A binder for the head-closure protein has to meet a chemically mixed surface, where phenylalanine and methionine lie among aspartates, arginines, histidines and polar loops. Covering nonpolar side chains is generally favorable, but doing so also strips water from their polar neighbors, which then need new partners.

The target sequence is: MTGFIDFASDFADMMIKHKGLRYCASTKDADGRSIPSASREFTFKGTHPQPAGQNDLRMLAEGSTPSSAIVIHSVQKLNITDNGKKGDVVIWDCEKYIVVQSNRRTGHHRNLLRKVQAGE

The starting design, a 70-residue minibinder with two helices joined by a loop, is: SNLSLKERKKLARKRLKYLKKKEKRLLKRAEKEYAKNGPYIGGYTLEEVKNDIREVFSYPMKMAKKIINQ

Structure prediction before any mutation:
Amino acid sequence: MTGFIDFASDFADMMIKHKGLRYCASTKDADGRSIPSASREFTFKGTHPQPAGQNDLRMLAEGSTPSSAIVIHSVQKLNITDNGKKGDVVIWDCEKYIVVQSNRRTGHHRNLLRKVQAGE
Amino acid sequence: SNLSLKERKKLARKRLKYLKKKEKRLLKRAEKEYAKNGPYIGGYTLEEVKNDIREVFSYPMKMAKKIINQ
Repeated sequence: MTGFIDFASDFADMMIKHKGLRYCASTKDADGRSIPSASREFTFKGTHPQPAGQNDLRMLAEGSTPSSAIVIHSVQKLNITDNGKKGDVVIWDCEKYIVVQSNRRTGHHRNLLRKVQAGE
Repeated sequence: SNLSLKERKKLARKRLKYLKKKEKRLLKRAEKEYAKNGPYIGGYTLEEVKNDIREVFSYPMKMAKKIINQ
């Protein structure tokens, strides 16, 4: 086990409060039809969003630009986009960013987010 | 919010100095912990841990420098 950097203590003064949306699992009505996933607001502490790096952009869909992707290091775990389940959405600067990758470190999480597209 | 540009620059210089010092301390701590405890679990290298530290500090430092150079 490592004596890893304690994210809550060592990075505390660089953390800001973020607002996010967390989606529930789909449910069915009495007729068996899928009900659209509801979301719930939540808050978490994380670094100020910063532009994604070149290595991050290579992991995203072709044509992604630096202006469409951000990195946030968070104390709390954020849910990733996974097969059929929408990941957490972070609201920043009047834009929505969906978590597409979250790398767990000892004591914190590095999150890559992309801007939510129109019609998504 | 009512701070002048001069006052904001002064605070940004103080913050930049603090950030540089803290980043240096944390990078050294990572090296010491690696030397003491050996490789990190989960396949993370010492250089990957140090890059995370650099990344966390790089943006706030860049923003402070931006204010200083206004």

All structures and binding outcomes described here are computed, not measured. Each trial makes one or more changes to the running best, initially the starting design.

Trial 1 changes Leu19 to Trp and Leu26 to Met in helix 1, and Ile53 to Leu and Glu55 to Arg in helix 2. Following these changes, predicted binding is far weaker, and no reliable bound structure emerges. Binder Glu55 originally hydrogen-bonds to target His73 and pairs with target Arg110, so an arginine may be repelled there, although the other changes could also contribute.

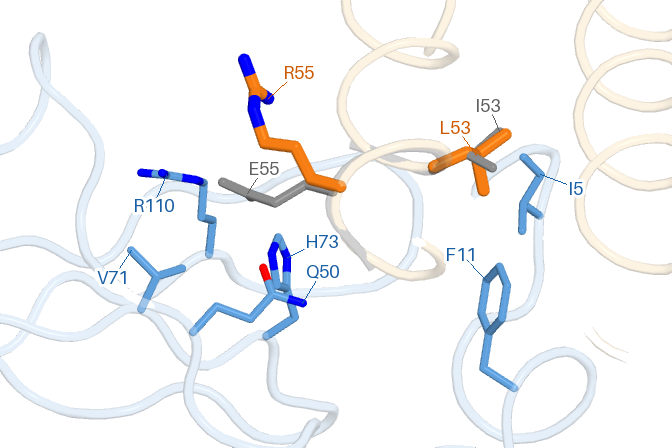
Glu55 to Arg and Ile53 to Leu near target Phe11, His73 and Arg110, with old side chains gray, new ones orange and target residues blue. Throughout, dashed lines are the polar contacts of just the one model drawn; the text goes by what most predictions agree on, which may be fewer bonds.

Trial 2 changes Leu26 to Phe and Ile53 to Asn, and the variant is predicted to bind much like the running best. The new ring keeps leucine's contact with target Phe11 and exchanges target Asp10 for Ile5, while position 53 only grazes the target in either form. Gains and losses elsewhere may offset each other.

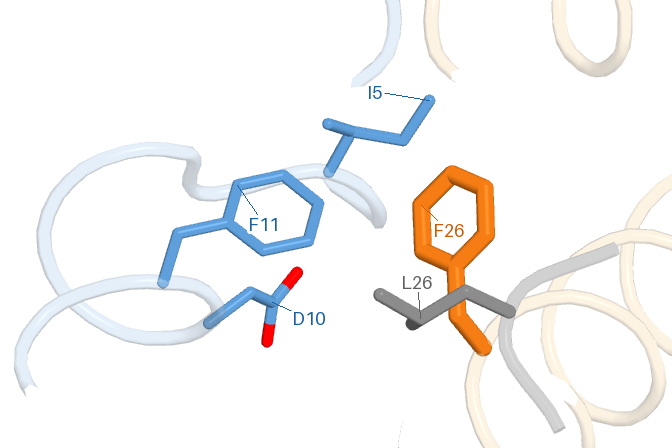
Leu26 to Phe beside target Ile5, Asp10 and Phe11.

Once trial 3 changes loop residue Ile41 to Leu, the modelled interaction persists essentially unaltered. Isoleucine has no lasting contact and its isomer merely brushes target Met1 and Phe4, so little seems at stake. The starting design remains the running best.

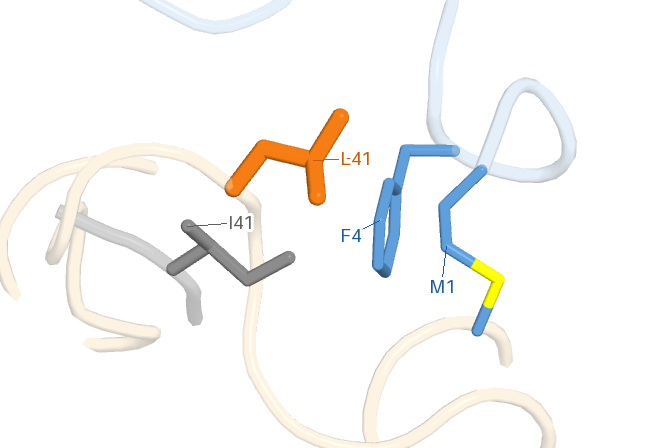
Ile41 to Leu beside target Met1 and Phe4.

Trial 4 changes Tyr59 to Glu in helix 2, which according to the structural model increases binding. Tyrosine lies against target His48, Gln50 and Pro51; glutamate keeps the first two, while binder Glu55 and Met63 gain packing against target Gln50 and His48, respectively. A smaller, more polar side chain may suit this largely polar loop. Glu59 is carried forward.

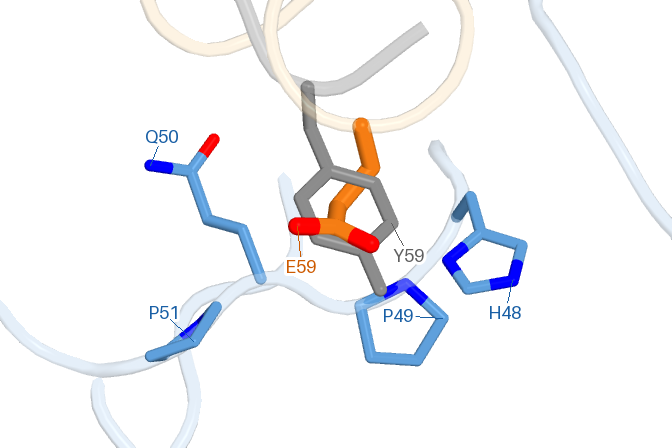
Tyr59 to Glu beside target His48, Gln50 and Pro51.

The trial 5 variant, with Asn37 to Met in helix 1 and Asp52 to Leu, Glu55 to Ser and Glu59 to Asp in helix 2, shows a large loss of predicted affinity. It cannot be placed on the target with confidence. Removing the carboxylates at 52 and 55, which pair with target Arg105 and Arg110, is a plausible cause, though not an isolated one.

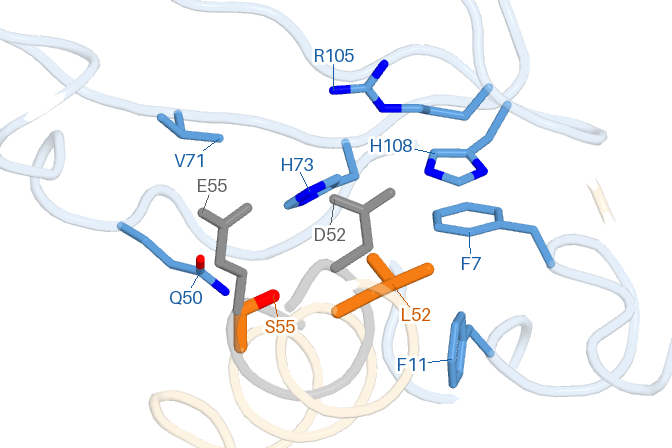
Asp52 to Leu and Glu55 to Ser near target Gln50, His73 and Arg105.

Following the change of loop residue Tyr44 to Phe in trial 6, the binder is predicted to bind more weakly. Both rings rest on target Arg105, and they differ only by a hydroxyl. The contacts do not explain the decline.

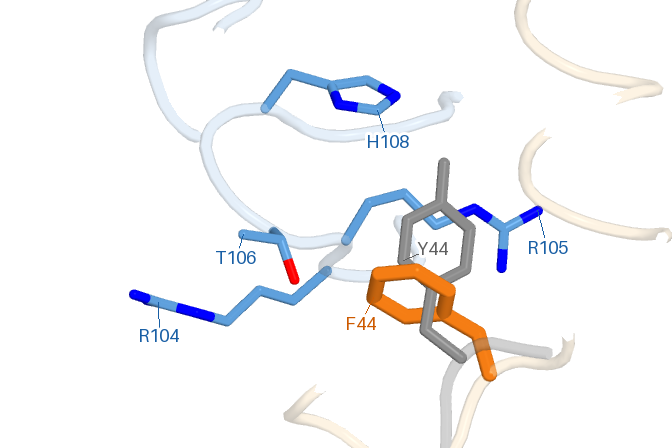
Tyr44 to Phe beside target Arg104, Arg105 and Thr106.

As for trial 7, with Glu33 to Trp, Tyr44 to Met, Phe57 to Tyr and Ser58 to Phe, modelled binding roughly matches the running best. In helix 1, tryptophan covers target Gly3, Phe4 and Ile5, a stretch glutamate hardly reaches. Binder Met44 still meets target Arg105, and Tyr57 in helix 2 touches target Phe11 as well as Met14. Binder Tyr40 loses target Phe4, however, and the added packing brings no evident net benefit.

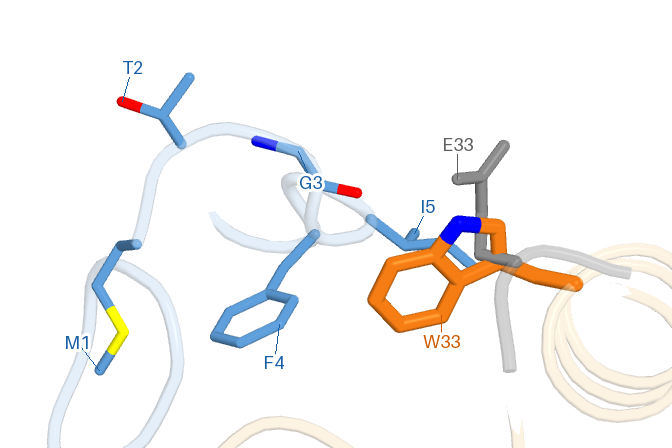
Glu33 to Trp beside target Gly3, Phe4 and Ile5.

Once trial 8 introduces Asp52 to Tyr and Glu59 to Asp, the predicted interaction weakens greatly, leaving no dependable binding geometry. Tyrosine cannot reproduce the salt bridge to target Arg105, and the shorter acid at 59 may reach target His48 and Gln50 poorly. Either could be responsible.

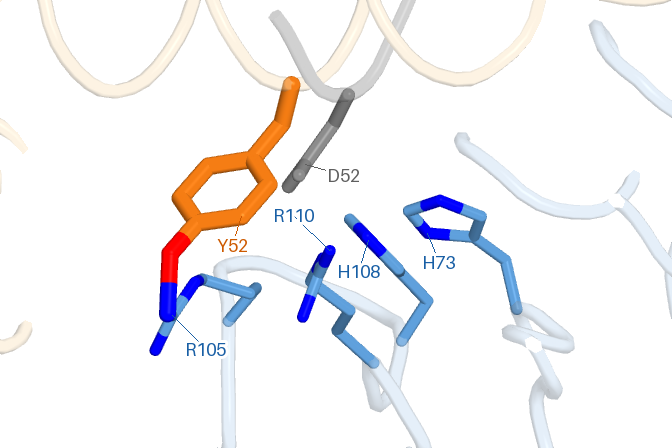
Asp52 to Tyr near target His73, Arg105 and Arg110.

Trial 9 changes Arg29 to Lys in helix 1 and Glu59 to Asn, and according to the model the pair increases binding. Lysine preserves the salt bridge to target Asp10 but gives up packing on target Ile5; asparagine packs against target His48 alone. Elsewhere, binder Arg15 gains a salt bridge to target Asp13, which may help. Neither change can be credited separately, and both enter the running best.

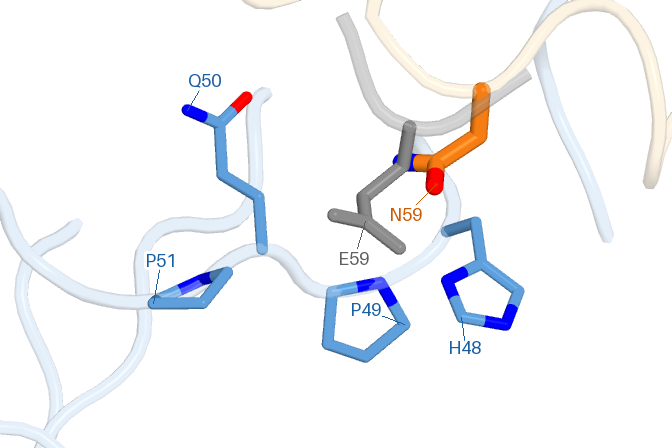
Glu59 to Asn beside target His48 and Gln50.

The trial 10 variant, Asp52 to Asn with Met63 to Trp, suffers a large loss of predicted affinity. The neutral amide hydrogen-bonds to target Arg105 in place of the salt bridge. Farther along helix 2, methionine's packing against target Met14 and Ile16 disappears, and tryptophan finds no stable partner. Both losses could matter.

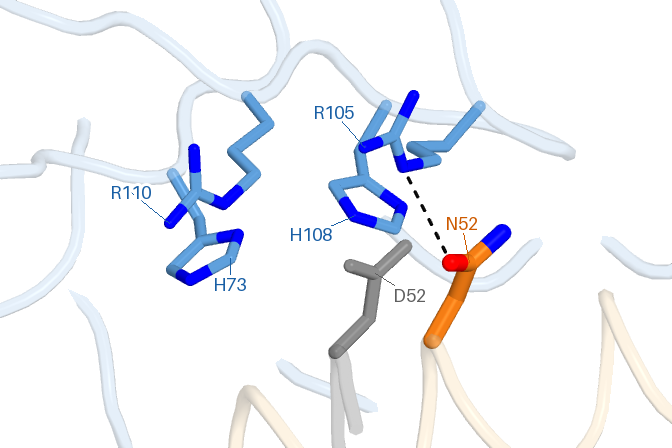
Asp52 to Asn near target His73 and Arg105.

Following Tyr44 to Phe and Val56 to Phe in trial 11, expected binding is far weaker. Binder Val56, in helix 2, nestles among target Phe11, Met14, Thr47 and His73. Phenylalanine there loses target Met14, reaches target Phe7 and His108, and the binder shifts. The ring may be too bulky, although the change at 44 is already unfavorable in trial 6.

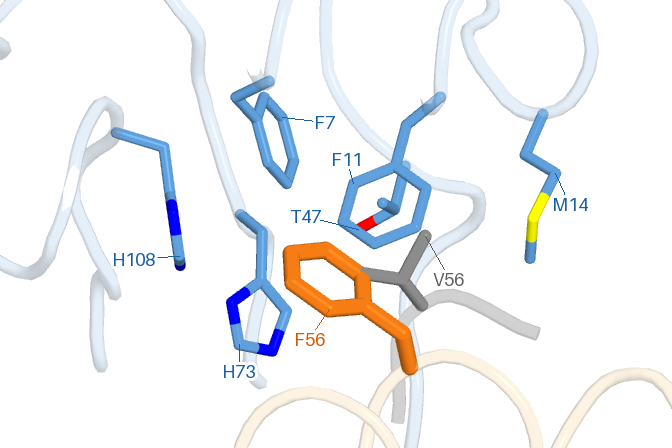
Val56 to Phe among target Phe7, Phe11, Met14 and His73.

Trial 12 combines Arg15 to Leu, Tyr44 to Asn, Ile53 to Val and Glu55 to Asp, and this binder is predicted to bind far more loosely. Position 15 in helix 1 loses its salt bridge to target Asp13, and the smaller valine keeps target Phe11 but not Phe7. Asp55 retains its bonds to target His73 and Arg110, and Asn44 adds hydrogen bonds to target Thr106, apparently without making up the difference.

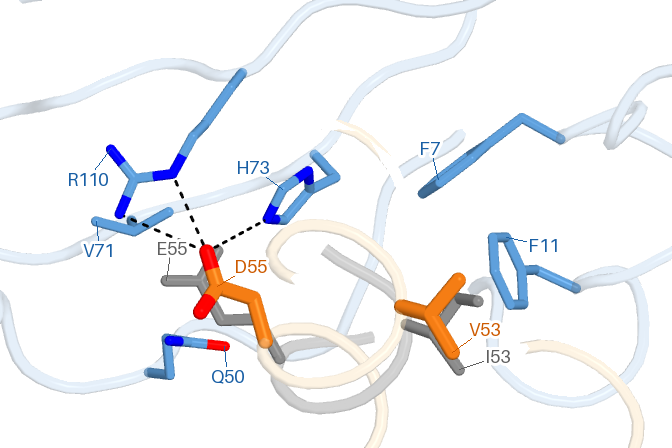
Glu55 to Asp and Ile53 to Val near target Phe7, Phe11, His73 and Arg110.

Once trial 13 introduces Glu33 to Lys, Ile41 to Met, Lys62 to Glu and Lys66 to Arg, the modelled interaction weakens sharply. In the running best, Ile41 now lies along target Thr2, Gly3 and Phe4, with a main-chain hydrogen bond to Gly3; methionine contacts only target Met1. In helix 2, position 62 moves from target His48 to Pro51, and 66 from target Ile16 to His48. The whole binder is repositioned, obscuring any single cause.

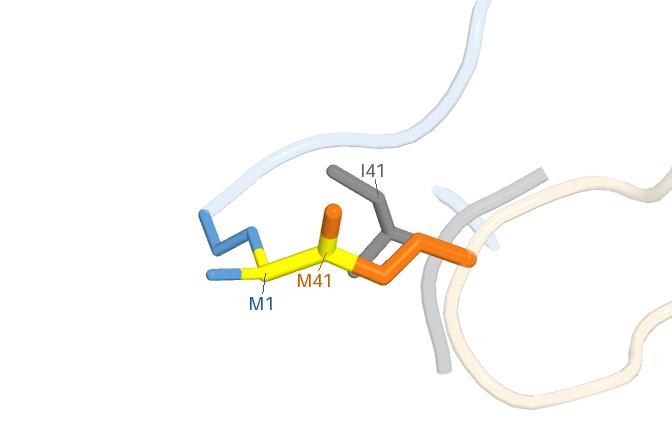
Ile41 to Met beside target Met1, with the old binder superimposed on the new pose.

Trial 14 changes Glu55 to Ser and Val56 to Met, which according to the model greatly decreases binding. Serine hydrogen-bonds to target Gln50 but forfeits target His73 and Arg110, the latter now pairing with binder Asp52. Methionine trades target Met14 for Phe7 as the binder moves, echoing trial 11 and again suggesting limited room at 56.

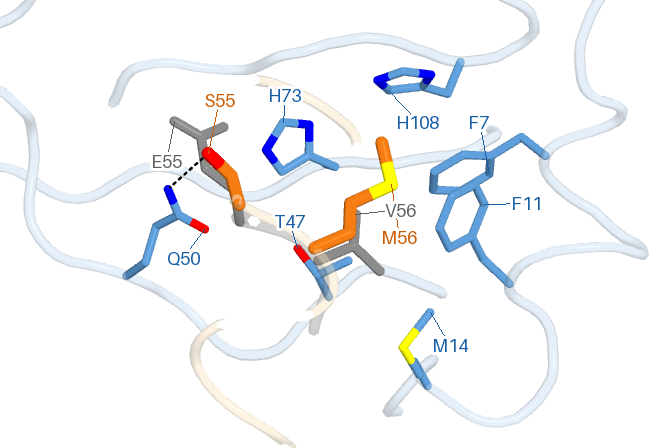
Val56 to Met and Glu55 to Ser near target Phe11, Met14, Gln50 and His73.

The trial 15 variant, Tyr40 to Phe with Tyr44 to Phe, shows a steep drop in predicted affinity. Loop residue Tyr40 rests on target Gly3 and Ile5, whereas its replacement only skims target Thr106; Phe44 lies against target Arg104 and Arg105. Removing both hydroxyls may alter how the loop sits, and binder Arg15 also loses its salt bridge.

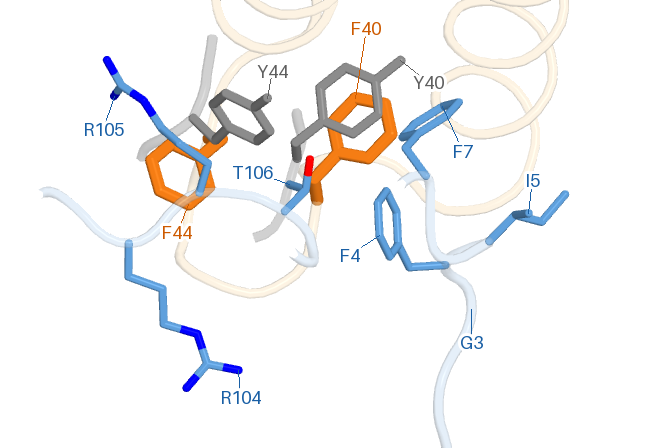
Tyr44 to Phe and Tyr40 to Phe near target Gly3, Ile5, Arg104 and Arg105.

Following Glu33 to Tyr, Ile41 to Val, Tyr44 to Phe and Asp52 to Gln in trial 16, the binder is predicted to bind more strongly. It settles into a shifted position, with Tyr33 on target Phe4 instead of Ile5, Val41 largely withdrawn, and Phe44 against target Arg104 and Arg105. Gln52 loses the salt bridge but packs along target Arg105 and hydrogen-bonds to both backbone and side chain of target Thr106, perhaps thanks to its longer reach. All four changes are carried forward as a set, including one that is unfavorable alone in trial 6, which suggests that context matters.

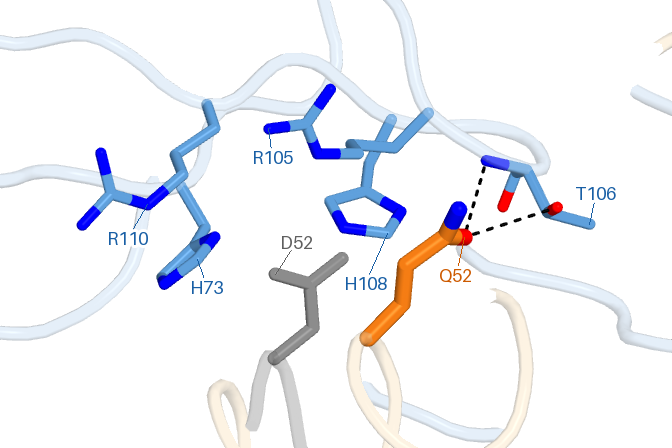
Asp52 to Gln beside target Arg105 and Thr106.

Trial 17 changes Tyr33 to Ile, Gly42 to Ile, Val56 to Ser and Phe57 to Leu, and computed binding is far looser, with no trustworthy complex. Binder Val56 and Phe57 ordinarily cover target Phe11 and Met14, which a polar serine and smaller leucine probably do less well. Replacing the flexible loop glycine could also disturb its backbone hydrogen bond to target Arg104.

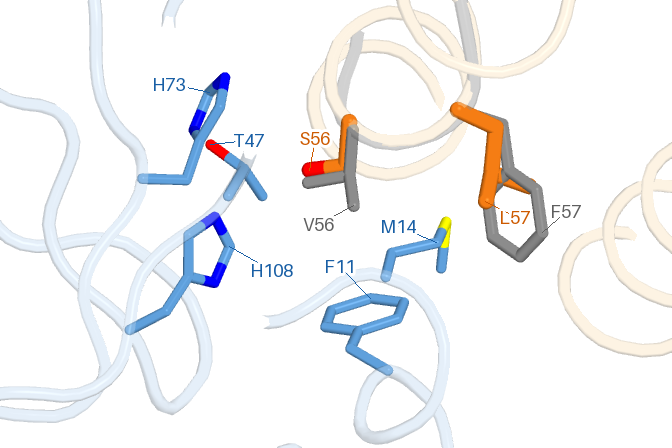
Val56 to Ser and Phe57 to Leu near target Phe11 and Met14, with the variant superimposed on the earlier design's pose.

Once trial 18 changes Val49 to Leu in helix 2, the predicted interaction weakens. Leucine keeps valine's contact with target Phe4 and adds target Thr106, so the contacts offer no clear explanation.

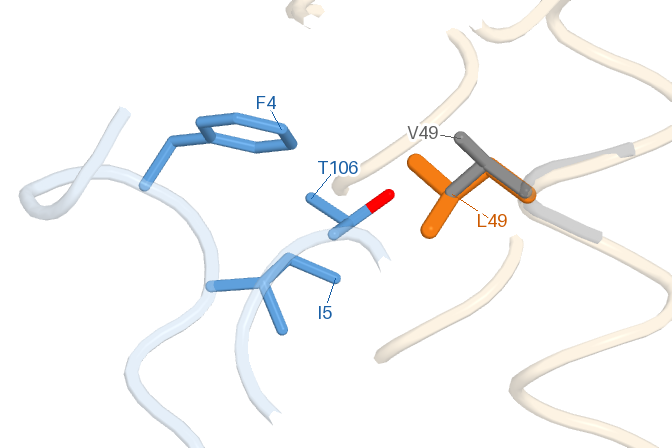
Val49 to Leu beside target Phe4, Ile5 and Thr106.

Trial 19 changes Glu55 to Gln, which according to the model decreases binding. Glutamate packs against target His73 and Arg110 and forms a salt bridge with the arginine, to which glutamine offers only a hydrogen bond. Because the side chains are similar in size, this single change points to the value of the negative charge.

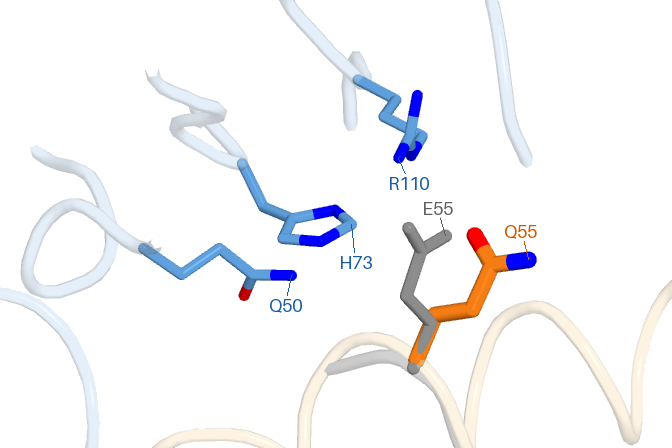
Glu55 to Gln beside target His73 and Arg110.

The overall best is the design from trial 16, which has a confidently modelled interface and is predicted to bind far better than the start. It carries Arg29 to Lys, Glu33 to Tyr, Ile41 to Val, Tyr44 to Phe, Asp52 to Gln and Tyr59 to Asn.

Its sequence is: SNLSLKERKKLARKRLKYLKKKEKRLLKKAEKYYAKNGPYVGGFTLEEVKNQIREVFSNPMKMAKKIINQ

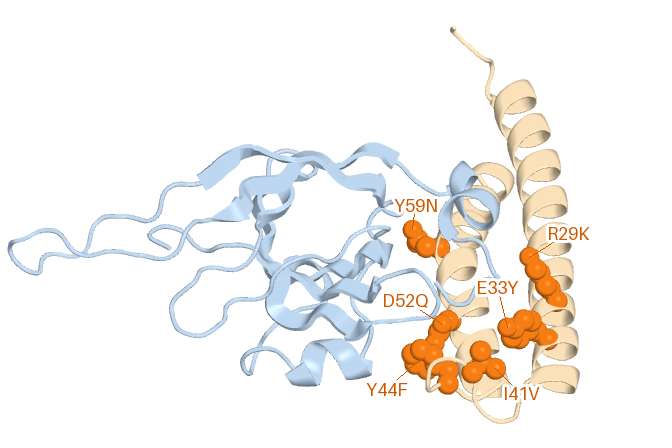
The final complex, with the target pale blue, the binder pale orange and side chains that differ from the start as orange spheres.

The predictions favor a hydrophobic center bordered by matched polar groups. Binder Leu19, Leu26, Val56, Phe57 and Pro60 cover the patch formed by target Phe11 and Met14, while Tyr33, Val49 and Ile53 cover target Phe4 and Ile5. Basic side chains at 15, 22 and 29 meet target Asp10 and Asp13, and glutamate at 55 meets target Arg110. Position 59 does well with glutamate or asparagine beside target His48 and Gln50. Position 52 suits either aspartate paired with target Arg105 or, alongside its companion changes, glutamine bonded to target Thr106, with an aromatic ring at 44 resting on target Arg105.

Single changes argue against neutralizing Glu55, enlarging Val49 to leucine, or removing the Tyr44 hydroxyl on its own. Combined changes suggest, less conclusively, avoiding nonpolar or aromatic residues at 52 and larger or polar ones at 56, where the predictions favor a compact valine.